Side-chain replacements in a nanobody modeled against a winged helix-turn-helix regulator

The starting design was a 117-residue nanobody (VHH) set against an alphaproteobacterial winged helix-turn-helix transcriptional regulator, with all three CDR loops and part of its framework touching the target. Every structure and outcome here came from computation, and no binding was measured. Numbering runs sequentially along each chain, not by an antibody scheme.

Target: MTPKGVKAAEIASRIVAAVPDEKEFALLRKSWTVPILALTATPQRFSGIRSDLTTITDRALSASLVRLEEREWIKRDINMSERQPFPTYCAANTGIQINHAIDLRA

Starting design: DVQLVESGGGVVQPGGSLRLSCVASGYTSGLAYTGWYRQAPGKEREKVAHIYRSGSTYYADSAKGRFTISRDESKNTVYLQMNSLRPEDTAAYYCRALDSGNPEFYWGQGTLVTVSS

Folding the sequences together gives this model.
């Protein structure tokens, strides 16, 4: 029997014990939350996340990052190491715990 | 569906080296994420390293300085070069990936690494 892929929503159900709040579970279940958190263990630019998830639209990524930032699951910082500063996104707070749960439980 | 096949495990003495390979097939437009994980008997699985499609890498503290993750796009293969191996590195090592186009996560079957004298 060939192993099947695990959809983001199914992974969310598997780790819901780590995020018992109903509002947090609703966010966790959105289609892009788990993929985005998996890709932001280290600071990432919008364009990097966009290129890594080839089927996400700019609108969907932007909306997802806004929701995740509002819940403080992702922190947006300004990287000042280059001539033109640029924003980066990285899992934070509960988002770090979710990222670890994706690694361990999914 | 994506399939991940690990190889390169074996028995090695402390201080030795091994290179693990994870060959991927069946993905839609590439892998957004490929990671190496390990699980020792009686312990929880832990991440060892990962590489994003962009080339950005991450290493767990236990792997830093000793292990290197890399990718050969022409062979659809992600490697874990493990140097200065220690008995505590003994574990089953698993490849995991996230498909970029169809965002599903996949596991390989694992390859066993034993470090003993």
């Amino acid at each position: 029997m060939t192993p099947k892929g695990v959809k983001a929503a199914e992974i969310a159900s598997r780790i819901v014990a780590a995020v018992p709040d109903e509002k947090e579970f609703a966010l966790l279940r959105k289609s892009w939350t788990v993929p985005i958190l998996a890709l932001t263990a280290t600071p990432q630019r919008f364009s990097g996340i966009r290129s890594d998830l080839t089927t996400i639209t700019d609108r969907a990524l932007s909306a997802s990052l806004v929701r995740l930032e509002e819940r403080e699951w992702i922190k947006r910082d300004i990287n000042m190491s280059e001539r033109q500063p640029f924003p980066t996104y990285c899992a934070a707070n509960t988002g770090i715990q979710i990222n670890h749960a994706i690694d361990l439980r999914a | 569906d994506v399939q991940l096949v690990e190889s390169g495990g074996g028995v090695v003495q402390p201080g030795g080296s091994l290179r693990l390979s994870c060959v991927a097939s069946g993905y839609t437009s590439g892998l957004a994420y490929t990671g190496w994980y390990r699980q020792a008997p009686g312990k929880e699985r832990e991440k060892v390293a990962h590489i994003y499609r962009s080339g950005s890498t991450y290493y767990a503290d236990s792997a830093k300085g000793r292990f290197t993750i890399s990718r050969d796009e022409s062979k659809n293969t992600v490697y874990l070069q493990m140097n200065s191996l220690r008995p505590e590195d003994t574990a089953a090592y698993y490849c995991r990936a996230l498909d970029s186009g169809n965002p599903e996560f996949y596991w390989g079957q694992g390859t066993l690494v034993t470090v003993s004298s």

CDR1 and CDR2 lay around the target's Leu39, Asp52 and Thr54. CDR3 reached from Thr55 across Pro35 to the target's N-terminal stretch, while the framework met the target's Asp103. Each trial modified the best design so far, called the parent, and all replacements were in the binder.

Trial 1 made Tyr52→Thr in CDR2. The tyrosine had hydrogen-bonded to the target's backbone from Ala38 to Ala41 and rested on Leu39 and Gln44. When the replacement was modeled, the complex was greatly stabilized, and the variant became the parent. Threonine kept only the Leu39 contact, but the binder's Ser54 gained a hydrogen bond to the target's Asp52. The smaller side chain may have let the loop settle better.

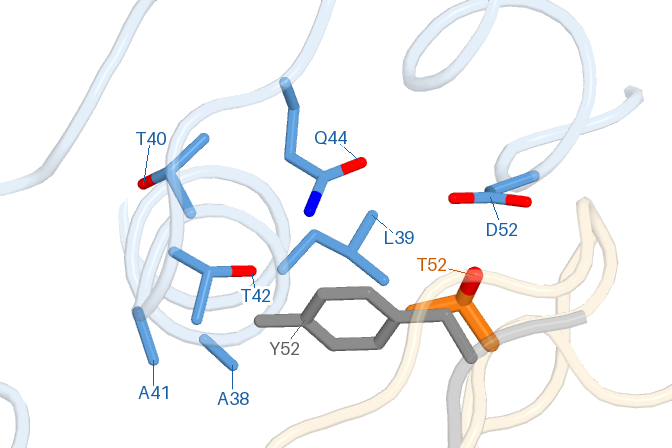
Tyr52→Thr near the target's Leu39, Gln44 and Asp52, with the old side chain gray, the new one orange and target residues blue. Only one of the repeated predictions is pictured each time, with dashes for its possible hydrogen bonds; the text goes by what most predictions agree on, which may be fewer bonds.

Trial 2 combined Glu104→Arg and Phe105→Val. The glutamate had formed a salt bridge with the target's Lys7, and the ring had lain against Ile11, Val34 and Ala38. The pair was likely a large setback and was dropped. No reliable placement emerged; charge repulsion, lost hydrophobic bulk or both could have been responsible.

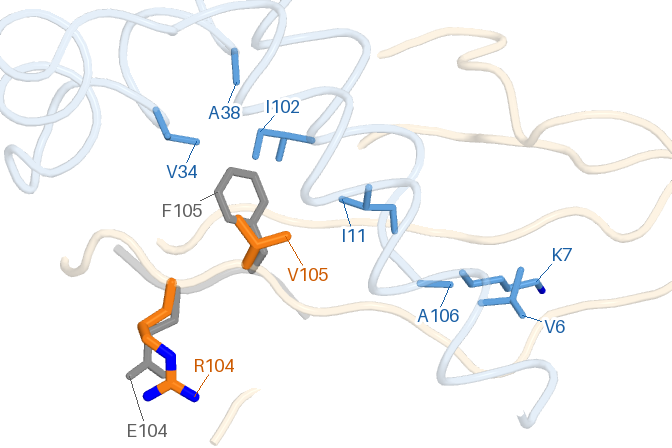
Phe105→Val and Glu104→Arg near the target's Lys7, Ile11 and Val34.

Trial 3 tested Ser100→Ala in CDR3, where serine had hydrogen-bonded to the backbone of the target's Asp52 and Thr54. Predicted affinity was maintained, and the parent stayed. Alanine lost the Asp52 bond but kept the Thr54 contacts, suggesting that the hydroxyl was dispensable.

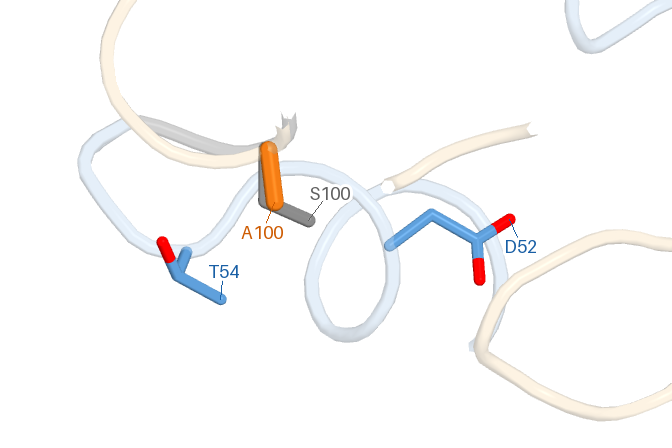
Ser100→Ala beside the target's Asp52 and Thr54.

Trial 4 introduced Leu98→Glu at a CDR3 residue resting on the target's Pro35. The binder's predicted hold became far looser, and the replacement was discarded. The model found no dependable arrangement, plausibly because a carboxylate is costly to bury against a nonpolar proline ring.

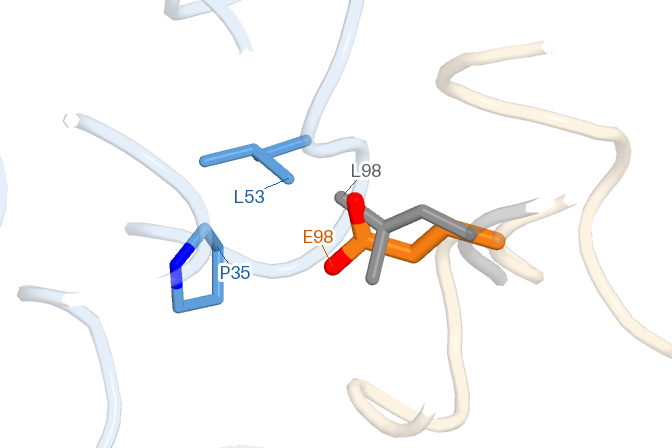
Leu98→Glu, overlaid on the parent's pose, near the target's Pro35 and Leu53.

Trial 5 joined Thr52→Asn, Leu98→Ile, Ser100→Pro and Phe105→Met, at positions touching the target's Leu39, Pro35, Thr54 and Ile11, respectively. This sequence was predicted to bind far more loosely and was set aside. Its pose was uncertain. Proline lacks a backbone hydrogen-bond donor, but no single replacement could be blamed.

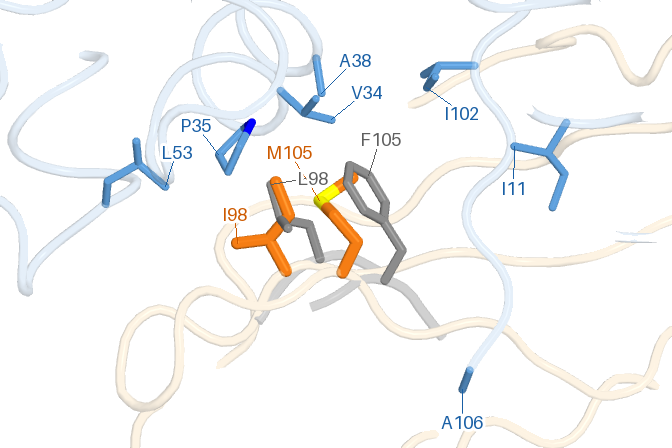
Phe105→Met and Leu98→Ile near the target's Ile11, Val34 and Pro35.

Trial 6 made Tyr58→Phe in CDR2, where the ring leaned on the target's Thr42. The modeled complex was essentially unaffected, so the parent was retained. Phenylalanine made the same contact, implying that the hydroxyl added little.

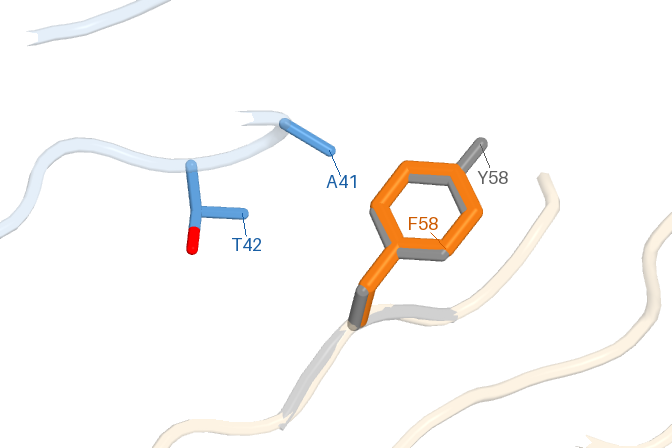
Tyr58→Phe beside the target's Ala41 and Thr42.

Trial 7 combined Ala32→Leu, Ser54→Thr, Gly101→Ala and Glu104→Tyr. The first two residues had touched the target's Asp52, the glycine Thr55, and the glutamate Val6 and Lys7. The set was likely a major setback and went no further. No convincing complex formed, perhaps through crowding around the target's Asp52 or loss of the salt bridge.

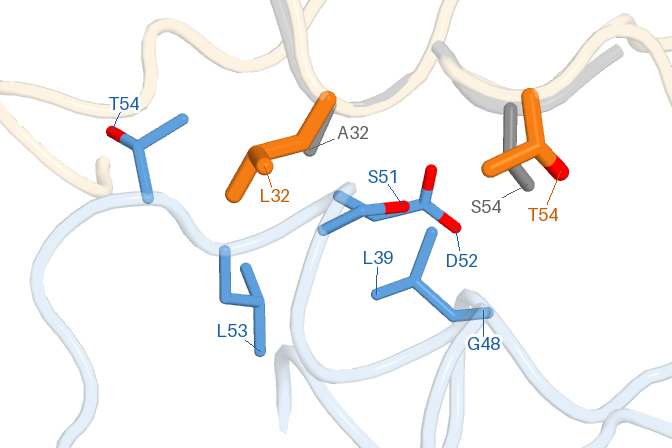
Ala32→Leu and Ser54→Thr, overlaid on the parent's pose, near the target's Leu39 and Asp52.

Trial 8 brought together Tyr58→Phe, Ser100→Ala, Gly101→Asn and Pro103→Lys. The old residues had met the target's Thr42, Asp52 and Thr54, Thr55, and Trp32 and Pro35, in that order. Predicted affinity increased, and all four were carried forward. Phe58 now touched the target's Ala41, Ala100 lay against Leu53, Asn101 grazed Thr54 and Thr55, and Lys103 rested on Ser31 and Trp32. Since the first two replacements had been neutral alone, the gain probably involved the other two or the combination.

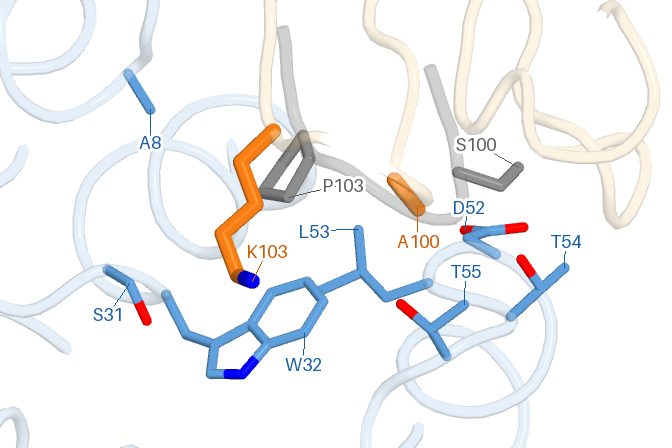
Pro103→Lys and Ser100→Ala near the target's Ser31, Trp32 and Leu53.

Trial 9 comprised Ala32→Leu, Tyr33→Asn, Thr52→Ala and Tyr106→Leu. The alanine had touched the target's Asp52, the next two Leu39, and the last Lys4 and Gly5. The predicted hold was much looser, and the parent stood. The binder could not be placed reliably. Both poorly performing variants with Leu32 hinted at limited room there, although neither isolated it.

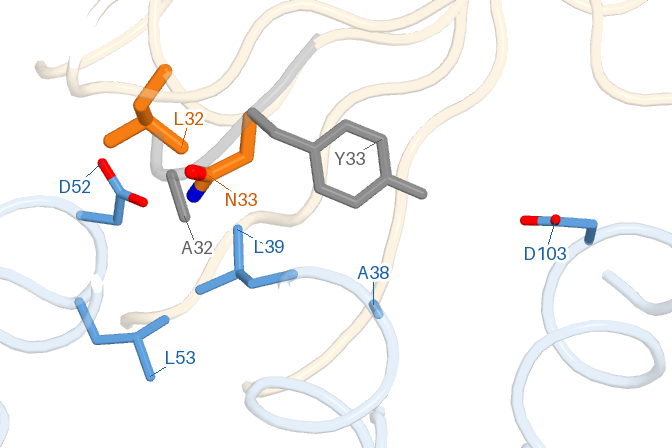
Tyr33→Asn and Ala32→Leu, overlaid on the parent's pose, near the target's Leu39 and Asp52.

Trial 10 made Gly30→Pro, Arg53→Gly, Ala100→Leu and Phe105→Trp. The glycine had brushed the target's Thr54, the arginine had lain on Asp52 and Thr54, the alanine on Leu53, and the ring on a patch including Ile11 and Ile102. The sequence was expected to bind much more loosely and was abandoned. Without a trustworthy pose, altered loop flexibility could not be separated from added bulk as the cause.

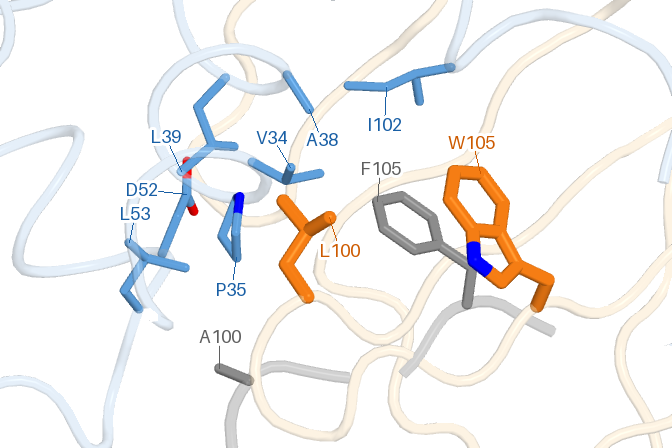
Phe105→Trp and Ala100→Leu near the target's Val34, Leu53 and Ile102.

Trial 11 paired Gly30→Asn, beside the target's Thr54, with Phe105→Met, in the patch around Ile11. Modeled stability hardly changed, and neither was adopted. Asn30 hydrogen-bonded to the target's Thr54, while Met105 kept Ile11 and Ile102 but lost Ala8, Val34 and Ala38. A flexible hydrophobic chain apparently sufficed, though the new bond may have offset a loss.

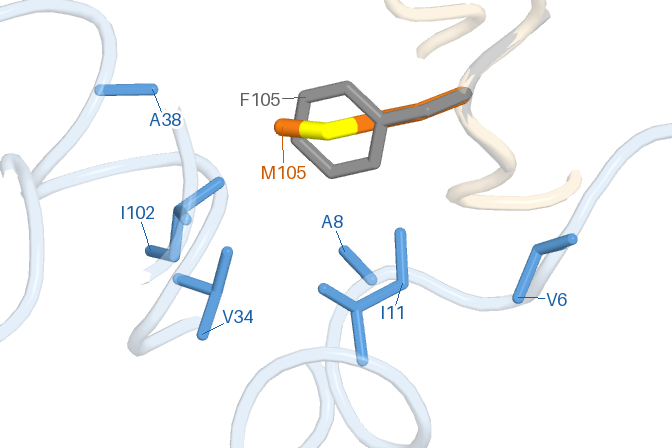
Phe105→Met near the target's Ile11, Val34 and Ile102.

Trial 12 combined Leu31→Ala, Thr52→Gly, Arg96→Tyr and Tyr106→Glu. The leucine had no stable contact, the threonine touched the target's Leu39, the arginine bonded to the backbone of Ile102 and Arg105, and the tyrosine covered Lys4 and Gly5. This was likely a severe setback, and the parent remained. The pose was unresolved; losing the arginine's hydrogen bonds was one possible cause.

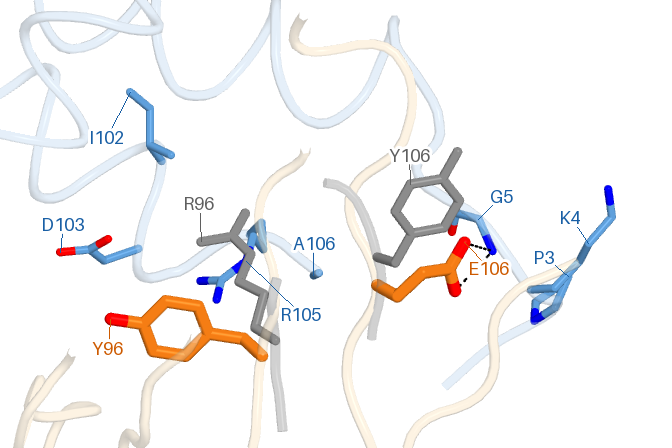
Arg96→Tyr and Tyr106→Glu near the target's Lys4, Ile102 and Arg105.

Trial 13 made Gly30→Ser, Ser54→Asn, Ala100→Val and Glu104→Asn, at positions meeting the target's Thr54, Asp52, Leu53 and Lys7, respectively. Computed affinity decreased, and the variant was not kept. Asn54 added a bond to the target's Gly48 backbone, but Val100 lost the backbone bond to Thr55 and Asn104 could not preserve the Lys7 salt bridge. Those losses may have outweighed the gains.

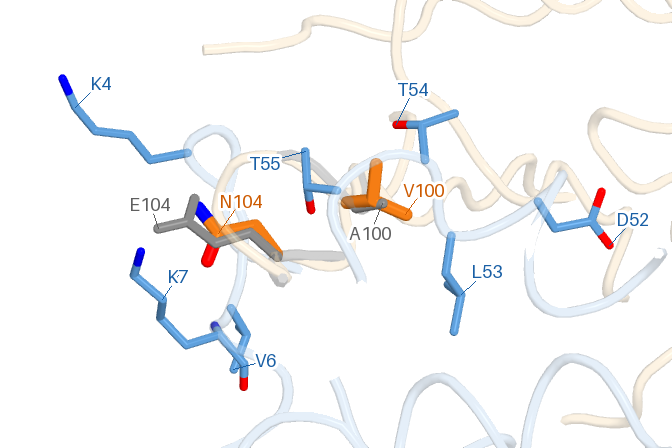
Ala100→Val and Glu104→Asn near the target's Lys7, Leu53 and Thr55.

Trial 14 tested Tyr33→Asp in CDR1, where the tyrosine lay on the target's Leu39. The predicted hold stayed about as it was, as did the parent. Aspartate still touched Leu39, and the binder's Arg96 traded its backbone bonds for a salt bridge with the target's Asp103. The ring thus seemed inessential in this pose.

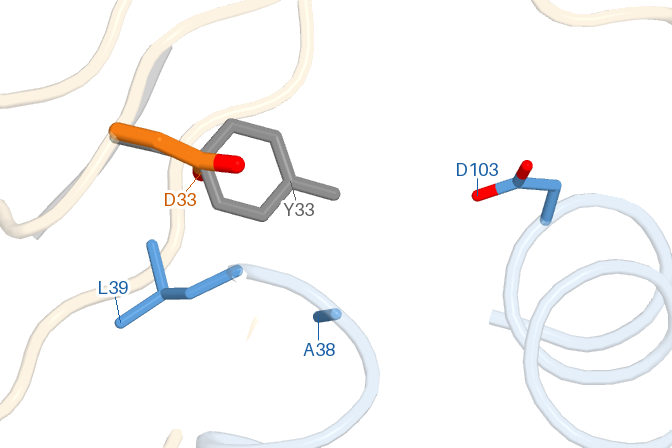
Tyr33→Asp near the target's Ala38, Leu39 and Asp103.

Trial 15 paired Leu98→Val with Ala100→Leu, whose original residues had rested on the target's Pro35 and Leu53, respectively. The sequence was predicted to bind more tightly and became the parent. The pose shifted: Val98 made no lasting contact, while Leu100 spanned the target's Pro35, Ala38, Leu39 and Leu53. Leucine probably filled this hydrophobic patch with room yielded by valine. It had also appeared in trial 10, so any benefit seemed to depend on context.

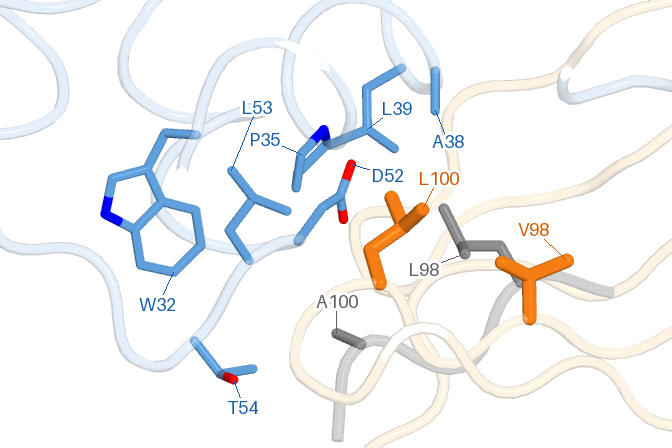
Ala100→Leu and Leu98→Val near the target's Pro35, Ala38, Leu39 and Leu53.

Trial 16 made Leu100→Arg at the residue covering those four target positions. When it was modeled, the complex was strongly destabilized, and leucine was kept. No credible pose remained, consistent with a charged group being ill suited to that nonpolar surface.

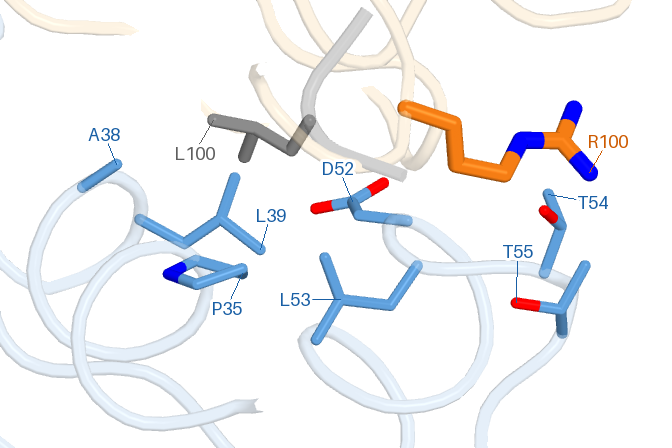
Leu100→Arg, overlaid on the parent's pose, near the target's Pro35, Leu39 and Leu53.

Trial 17 tested Arg96→Lys in CDR3. The arginine had hydrogen-bonded to the backbone of the target's Ile102 and lain against Leu104. The replacement was likely a large setback and was not adopted. Lysine only grazed Ile102, suggesting that charge could not substitute for arginine's reach and multiple hydrogen-bond donors.

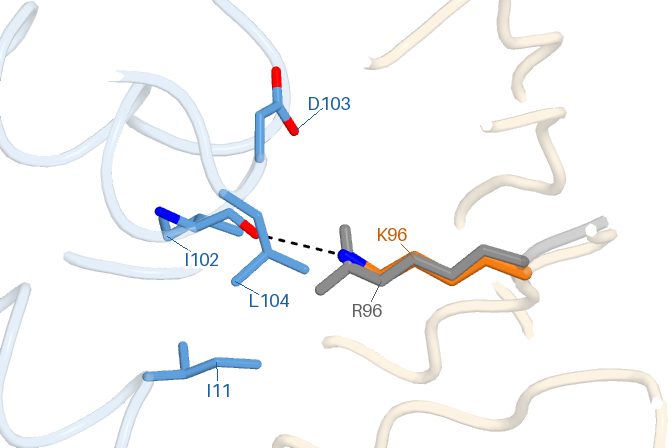
Arg96→Lys near the target's Ile102, Asp103 and Leu104.

The best design overall came from trial 15 and carried Tyr52→Thr, Tyr58→Phe, Leu98→Val, Ser100→Leu, Gly101→Asn and Pro103→Lys. Its interface was modeled with confidence, and its predicted binding was far better than that of the start.

Final design: DVQLVESGGGVVQPGGSLRLSCVASGYTSGLAYTGWYRQAPGKEREKVAHITRSGSTFYADSAKGRFTISRDESKNTVYLQMNSLRPEDTAAYYCRAVDLNNKEFYWGQGTLVTVSS

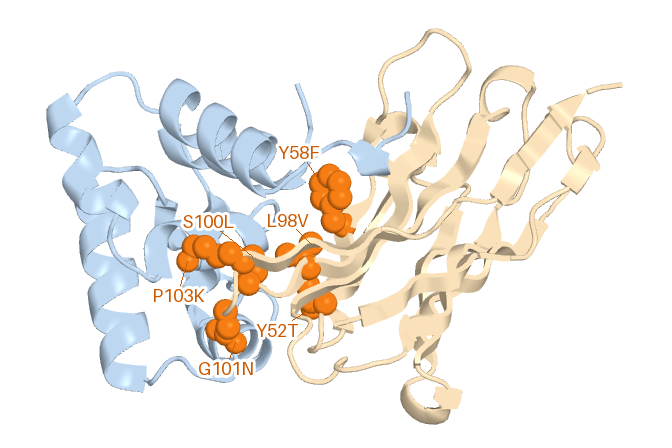
The final complex, with the target pale blue, the binder pale orange and side chains differing from the start as orange spheres.

The predictions favored hydrophobic cover of two target patches: leucine at binder position 100, accompanied by Val98, over Pro35, Ala38, Leu39 and Leu53, and phenylalanine or possibly methionine at position 105 against Ile11. They favored the binder's Arg96 at the target's Ile102 backbone, and small polar Thr52 and Ser54 at the target's Asp52. In the final model, the binder's Asn101 also bonded to the target's Thr54 and Thr55, and its Tyr33, Tyr37 and Lys47 engaged the target's Asp103. The clearest binder choices to avoid were tyrosine at 52, lysine at 96, and charge facing the nonpolar patch, as with Glu98 or Arg100. Enlarging Ala32 or removing Glu104 was also disfavored, but only in combinations that left their individual effects uncertain.